# Design review: a helical minibinder for a WYL domain-containing protein

The target is a WYL domain-containing protein from *Brevibacillus laterosporus*, possibly a single domain of it. All structures and binding outcomes here are computational predictions, and none has been measured experimentally.

Target sequence: MDWLINSEQNGKNLVPFVVELTRDGTRQAKSILDLVRVVEERCDGTGWIDTRIPRTEIPFYAELVWNLGMEAMAKEPQELISYVREKIKKMAEHYQ

Starting design: SEREEFLEEVRKIAEYYAEKQRERLREIFKKNGYSEEDFEEALEAFVERQVRAAEEFLSVEEAEKTIENAMRDYVKLYEKALQ

Backbone model:
């Protein structure tokens, strides 16, 4: 079919979204509507996400990762990691 | 099929609530230097996420309430995140 013709318009500005999840993180992510369909689970109950997202939605996904706290570790994209690092910095300053 | 009809109904609901907030979101994205194309892509991604998750809804009524709340929360998130 014609998806080669459509891939240019559908693939613009997509970036990798890669996250490692603890067992608890996997359970929590599966309860989040925006993540449930992209969470993969391992035999030991840990999980991962490896999908592509629009760059413009990095803040949205970064907030989801932030809400999972220490149960999630974002590996990509770097702009998302930087967003989370900035929130950590601001939170640390708040409690100084 | 019933499944295909349900997915199409979810899409229509998502598009309806996205349209209600379209201009507010456009303004937020524009204010923060995003192009019109970036904005349109983000709205399309919102709709596709609701359709992707459609099997999680028990009914059209549940879908409508959940999606309305999701769009409201999405707007609030971008209002805070892009400051």
């Amino acid at each position: 079919m014609d998806w080669l013709i459509n891939s240019e318009q559908n693939g613009k500005n997509l970036v990798p979204f890669v996250v490692e999840l603890t067992r608890d993180g996997t359970r929590q992510a599966k309860s989040i509507l925006d993540l449930v369909r992209v969470v993969e689970e391992r035999c030991d109950g840990t999980g991962w996400i490896d999908t592509r997202i629009p760059r413009t939605e990095i803040p949205f996904y970064a907030e989801l990762v932030w809400n999972l706290g220490m149960e999630a570790m974002a590996k990509e994209p770097q702009e998302l990691i930087s967003y989370v690092r900035e929130k950590i910095k601001k939170m640390a300053e708040h409690y100084q | 099929s019933e499944r295909e009809e349900f997915l199409e109904e979810v899409r229509k609901i998502a598009e309806y609530y996205a349209e209600k907030q379209r201009e507010r979101l456009r303004e937020i994205f524009k204010k923060n230097g995003y192009s019109e194309e970036d904005f349109e892509e983000a709205l399309e991604a919102f709709v596709e996420r609701q359709v992707r998750a459609a099997e999680e809804f028990l009914s059209v009524e549940e879908a409508e309430k959940t999606i309305e709340n999701a769009m409201r929360d999405y707007v609030k998130l971008y209002e805070k995140a892009l400051q």

The 83-residue binder meets the target mainly through its second and third helices. On helix 2, Arg49 forms salt bridges with target Asp34 and Glu57, while Arg52, Glu55 and Glu56 face the target loop spanning Leu33 to Arg37. On helix 3, Tyr74, Leu77 and Tyr78 lie against the target helix that carries Thr56, Glu57, Pro59 and Phe60.

Each mutant is built on, and compared with, the current lead, meaning the best design so far. Residues belong to the binder unless labelled as the target's.

## Arg49→Tyr

Arg49→Tyr ranks lower than the starting design. Arginine bridges target Asp34 and Glu57 and rests against target Phe60. Tyrosine could plausibly pack there but cannot offset the two negative charges, and the mutant has no reliable pose.

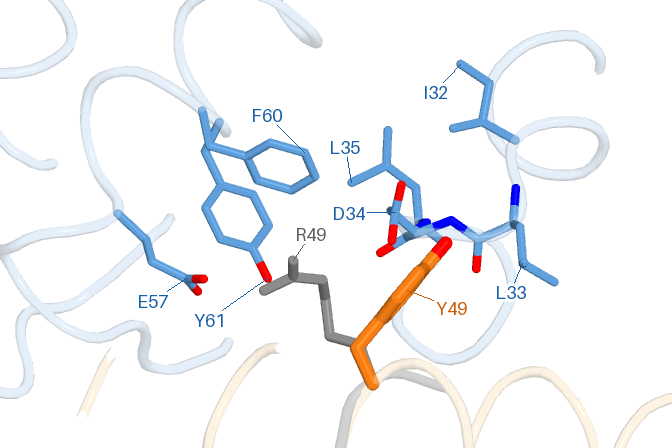
Arg49→Tyr overlaid on the earlier pose near target Asp34, Glu57 and Phe60, with the old side chain gray, the new one orange and target residues blue. In every panel, a dashed line is a polar contact in that particular model; some don't hold up in repeat predictions, and the text doesn't count them.

## Tyr34→Asp/Arg49→His/Arg52→Gly

Tyr34→Asp/Arg49→His/Arg52→Gly underperforms badly in silico. The original residues touch target Thr56, the acidic pair and Arg37, respectively. Histidine is short and mostly neutral, and glycine weakens helices, so several causes could explain why the complex becomes uncertain.

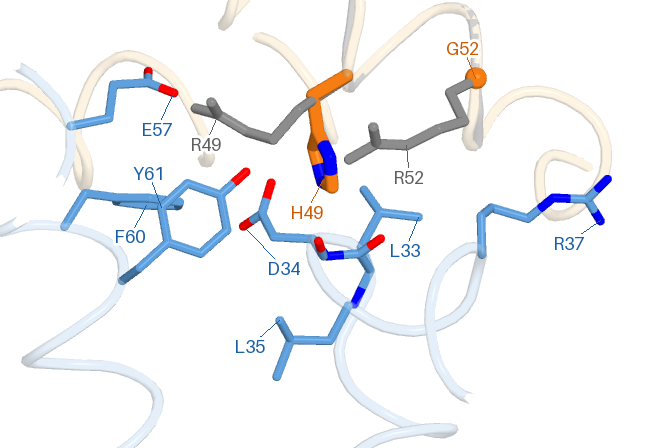
Arg49→His and Arg52→Gly overlaid on the earlier pose, with target Asp34, Arg37 and Glu57.

## Tyr78→Phe

Tyr78→Phe is computed to be strongly favorable and becomes the current lead. Tyrosine hydrogen-bonds to the backbone of target Thr56 and touches target Pro59. Phenylalanine gives up that bond but lies against target Glu57, Pro59 and Phe60, suggesting that the ring seats better without its hydroxyl.

Elsewhere, Arg49 trades contact with target Phe60 for a hydrogen bond to target Tyr61. Gln50 bonds to target Asp34, Leu77 reaches target Leu64, and Glu56 leaves target Leu33.

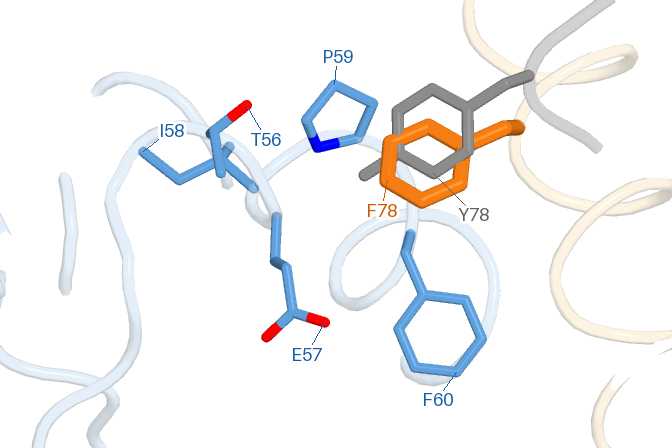
Tyr78→Phe beside target Thr56, Glu57, Pro59 and Phe60.

## Ala70→Gly/Tyr74→Ile

Ala70→Gly/Tyr74→Ile ranks far lower, with no dependable pose. Ala70 only grazes target Leu33, whereas Tyr74 hydrogen-bonds to target Glu57 and packs against target Phe60. Isoleucine lacks both ring and hydroxyl, a likely cost, though glycine may also loosen helix 3.

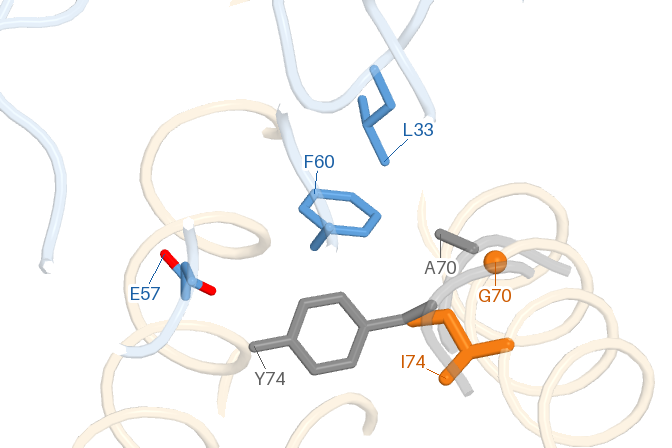
Ala70→Gly/Tyr74→Ile overlaid on the earlier pose, with target Leu33, Glu57 and Phe60.

## Ala42→Leu

Ala42→Leu is predicted to be very harmful. Alanine just brushes target Thr56 and Glu57, and the leucine mutant cannot be placed with confidence. The larger side chain may crowd the interface or the binder's own helices.

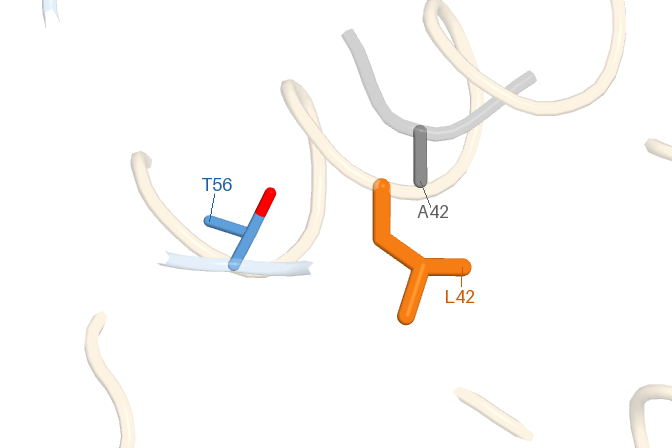
Ala42→Leu near target Thr56.

## Phe46→Leu

Phe46→Leu also falls far below the current lead in silico, leaving the pose unresolved. Its faint contact with target Glu57 does not explain this. The ring may instead support the binder's fold.

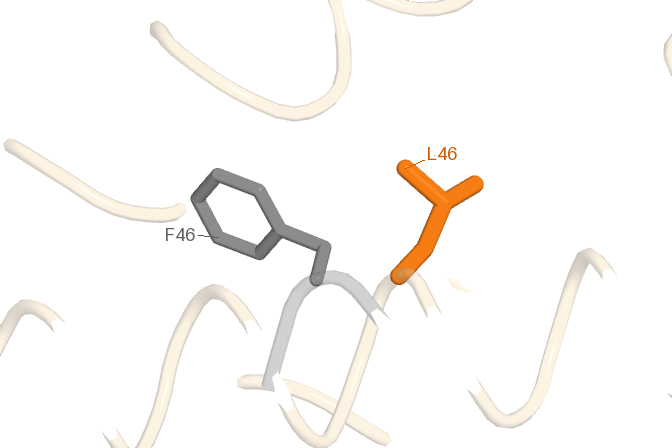
Phe46→Leu, with no target residue close enough to be drawn.

## Glu56→Pro

Glu56→Pro is computed to be highly unfavorable. Glutamate packs against target Val36 and pairs with target Arg37. Proline removes the charge and probably distorts the end of helix 2, and no convincing complex emerges.

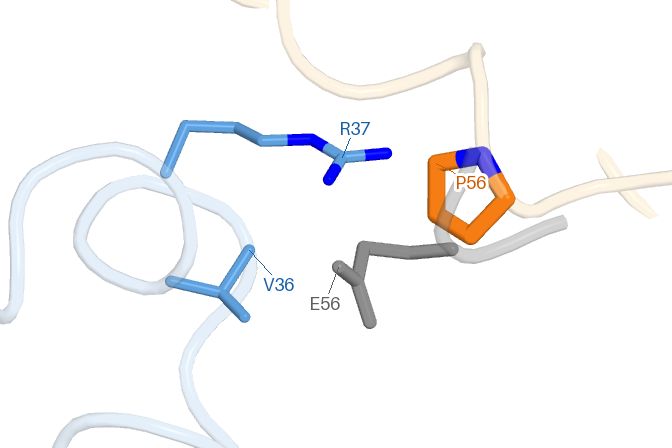
Glu56→Pro beside target Val36 and Arg37.

## Gln50→Met/Glu55→Asp

Gln50→Met/Glu55→Asp ranks much higher and takes over as the current lead. Position 50 exchanges a hydrogen bond to target Asp34 for nonpolar contact with target Leu33. The shorter Asp55 loses the salt bridge to target Arg37 and hardly reaches it. Meanwhile, Glu56 regains target Leu33 and Ala45 meets target Glu57. Better coverage of the leucine is a plausible explanation, but neither mutation is tested alone.

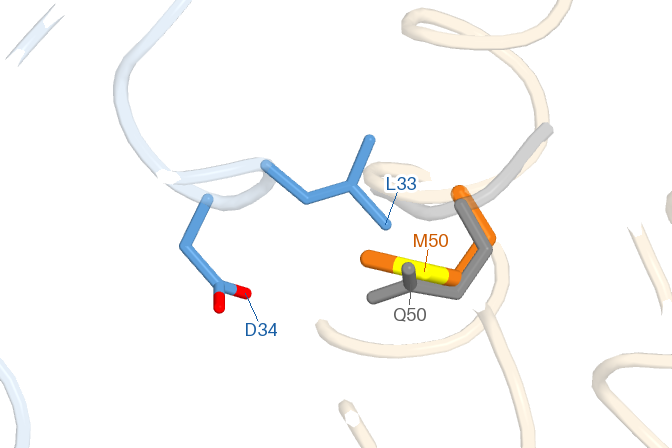
Gln50→Met beside target Leu33 and Asp34.

## Asp38→Thr/Asp55→Gln/Phe78→Arg

Asp38→Thr/Asp55→Gln/Phe78→Arg underperforms by a wide margin in silico. Thr38 replaces a backbone hydrogen bond to target Thr56 with packing, and Gln55 bonds to target Arg37. Arg78 bonds to the backbone of target Thr56 and pairs with target Glu57, but gives up the ring's contact with target Pro59 and Phe60. Arg49 also loses its bond to target Tyr61. The new polar contacts apparently fail to repay these losses, though the three mutations cannot be separated.

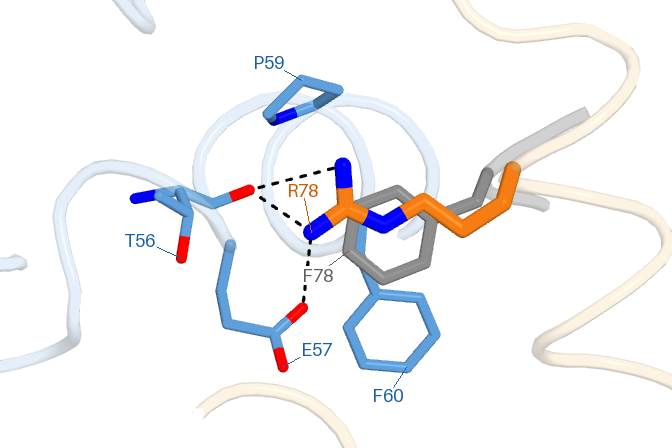
Phe78→Arg among target Thr56, Glu57, Pro59 and Phe60.

## Arg49→Ser/Phe57→Tyr

Arg49→Ser/Phe57→Tyr is predicted to do serious harm, and its pose is unreliable. Serine is too short and uncharged to replace arginine's links to target Asp34, Glu57 and Tyr61. The hydroxyl added at position 57, where the ring touches target Leu33, may contribute too.

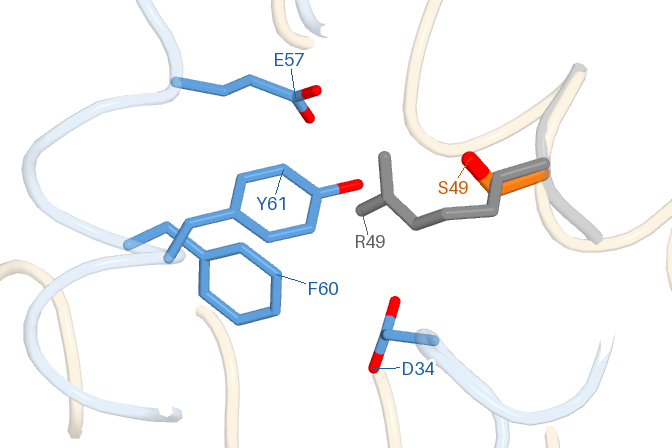
Arg49→Ser overlaid on the earlier pose, with target Asp34, Glu57 and Tyr61.

## Asp38→Asn/Glu41→Asp/Leu82→Tyr

Asp38→Asn/Glu41→Asp/Leu82→Tyr ranks far lower. In the current lead, Asp38 makes a backbone hydrogen bond with target Thr56, Glu41 skims target Asn13 and Thr56, and Leu82 rests on target Pro59. Tyrosine may be too bulky there, but without a trustworthy pose the cause stays open.

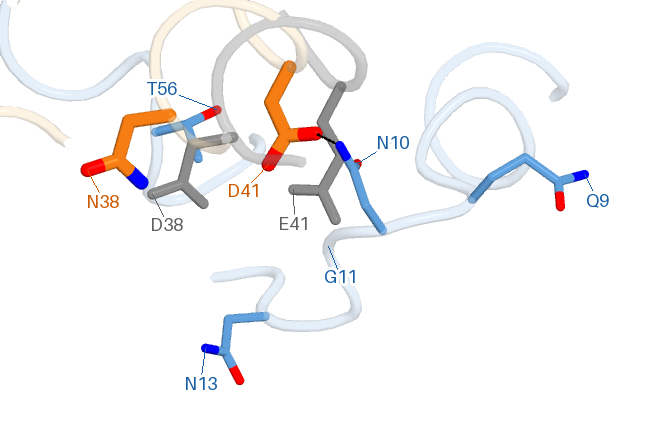
Asp38→Asn and Glu41→Asp near target Asn13 and Thr56.

## Asp38→Glu/Glu56→Asp/Ala81→Gly

Asp38→Glu/Glu56→Asp/Ala81→Gly is computed to be very unfavorable, with no settled binding mode. It lengthens the side chain beside target Thr56, shortens the one paired with target Arg37, and removes a methyl group lying against target Pro59, Glu63 and Tyr83. Any of these could matter.

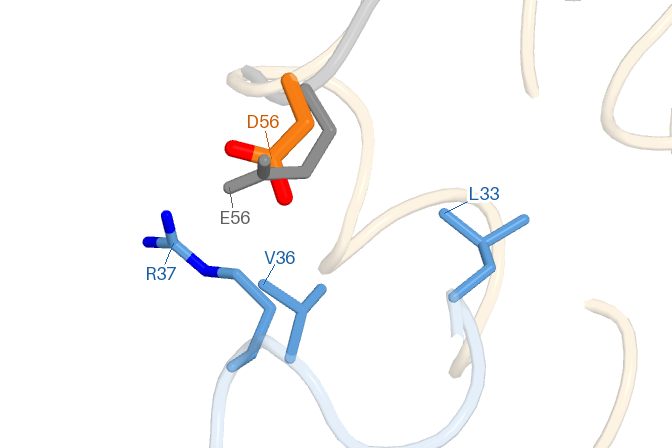
Glu56→Asp overlaid on the earlier pose, with target Leu33, Val36 and Arg37.

## Ala70→Leu/Tyr74→Asp/Phe78→Asn

Ala70→Leu/Tyr74→Asp/Phe78→Asn drops steeply in the ranking and yields no credible pose. Both rings covering target Phe60 become small polar groups, and Asp74 could repel target Glu57. These seem likelier causes than added bulk near target Leu33, although none is isolated.

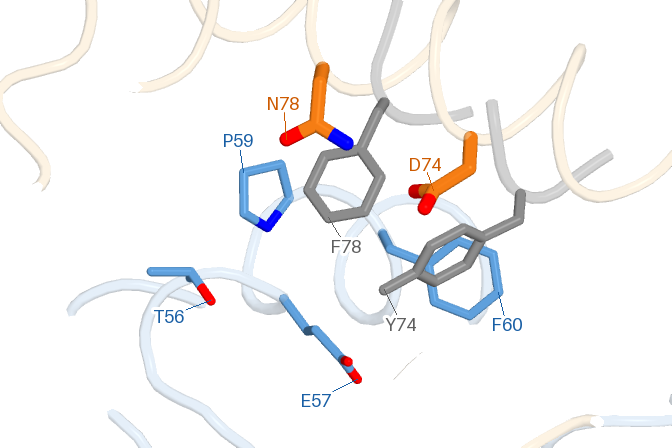
Tyr74→Asp and Phe78→Asn near target Glu57, Pro59 and Phe60.

## Glu56→Asp

Glu56→Asp alone underperforms in silico. Glutamate lies along target Leu33, Val36 and Arg37 and forms a salt bridge with that arginine. Aspartate keeps the charge but only grazes target Val36 and Arg37, so reach appears to matter. The decline is smaller than in the triple mutant containing it, implying that Asp38→Glu, Ala81→Gly or both add to the cost there.

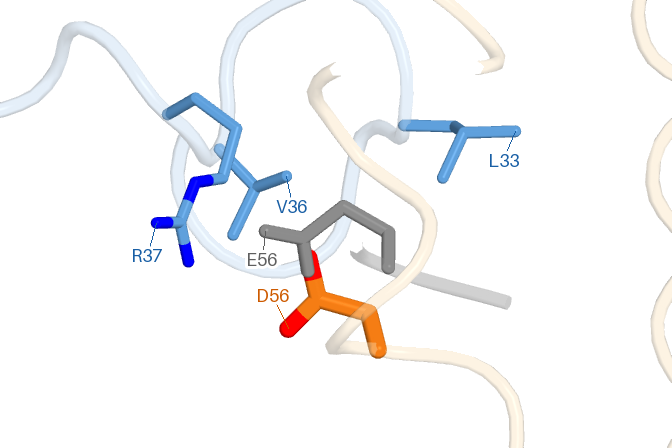
Glu56→Asp beside target Leu33, Val36 and Arg37.

## Glu48→Gln

Glu48→Gln is predicted to be harmless, ranking about level with the current lead, and is not carried forward. Neither side chain makes lasting contact with the target, which fits the indifference to charge.

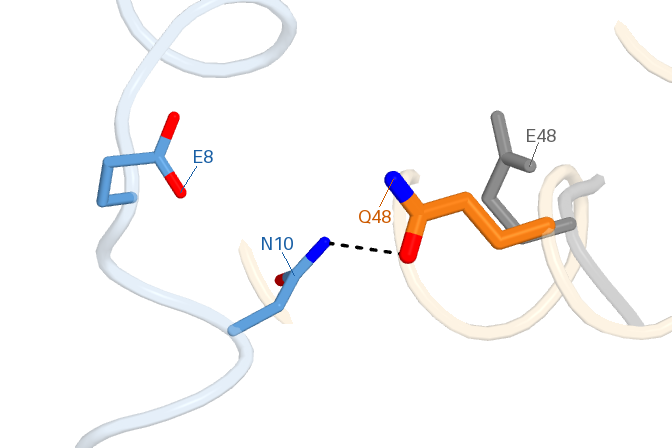
Glu48→Gln with target Glu8 and Asn10.

## Phe39→Leu/Glu44→Asn/Asp73→Asn

Phe39→Leu/Glu44→Asn/Asp73→Asn outperforms the current lead in silico and replaces it. None of the original residues touches the target steadily, and of the new ones only Asn73 brushes it, at Phe60. Phe78 gains contact with target Thr56, Asp38 switches from hydrogen bonding to packing there, and Ala53 leaves target Leu33. These shifts do not clearly explain the gain. Removing negative charge may help against this acidic surface.

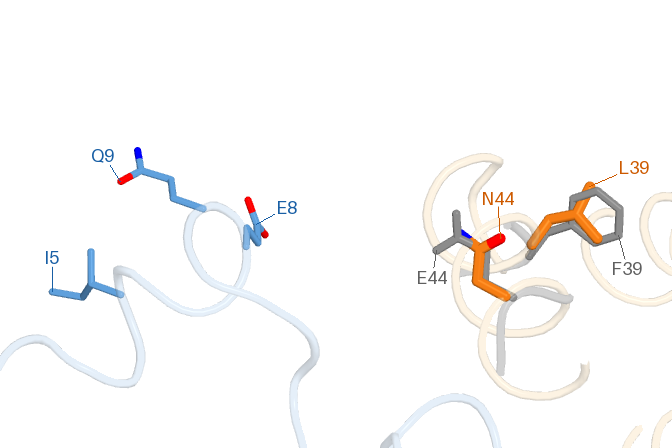
Phe39→Leu and Glu44→Asn with target Ile5, Glu8 and Gln9.

## Arg49→Gly

Arg49→Gly is predicted to be severely harmful, and the complex becomes uncertain. Glycine removes the salt bridges to target Asp34 and Glu57 and the hydrogen bond to target Tyr61. Every replacement tried here lacks arginine's long, charged side chain, which is probably their shared weakness.

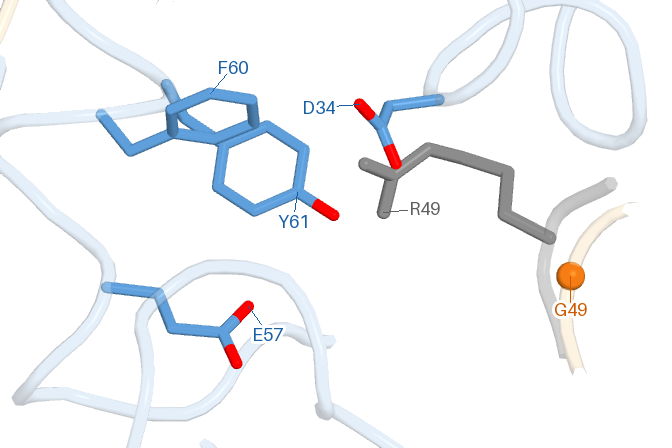
Arg49→Gly near target Asp34, Glu57 and Tyr61.

## The final design

The best design carries Phe39→Leu/Glu44→Asn/Gln50→Met/Glu55→Asp/Asp73→Asn/Tyr78→Phe. It ranks far above the start, and its interface is predicted with confidence.

Final sequence: SEREEFLEEVRKIAEYYAEKQRERLREIFKKNGYSEEDLEEALNAFVERMVRAADEFLSVEEAEKTIENAMRNYVKLFEKALQ

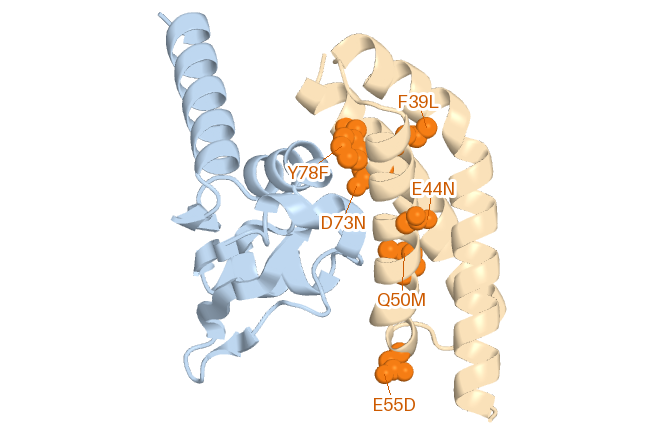
The final complex, with the target pale blue, the binder pale orange and side chains that differ from the start as orange spheres.

## What this target wants

The predictions favor arginine at position 49, bridging target Asp34 and Glu57, and glutamate at 56, long enough to pair with target Arg37. Around target Pro59 and Phe60 they favor nonpolar packing, with phenylalanine preferred to tyrosine at 78. Tyr74, Leu77, Ala81 and Leu82 complete that patch, while Met50 and Phe57 cover target Leu33, though these residues are not tested individually.

The modelling argues against replacing Arg49, shortening Glu56 or changing it to proline, and swapping Ala42 or Phe46 for leucine, even though those last two positions hardly touch the target. Combinations that remove the rings at 74 or 78 also fare poorly. Extra hydrogen bonds and salt bridges are not expected to help when they come at the expense of close nonpolar packing.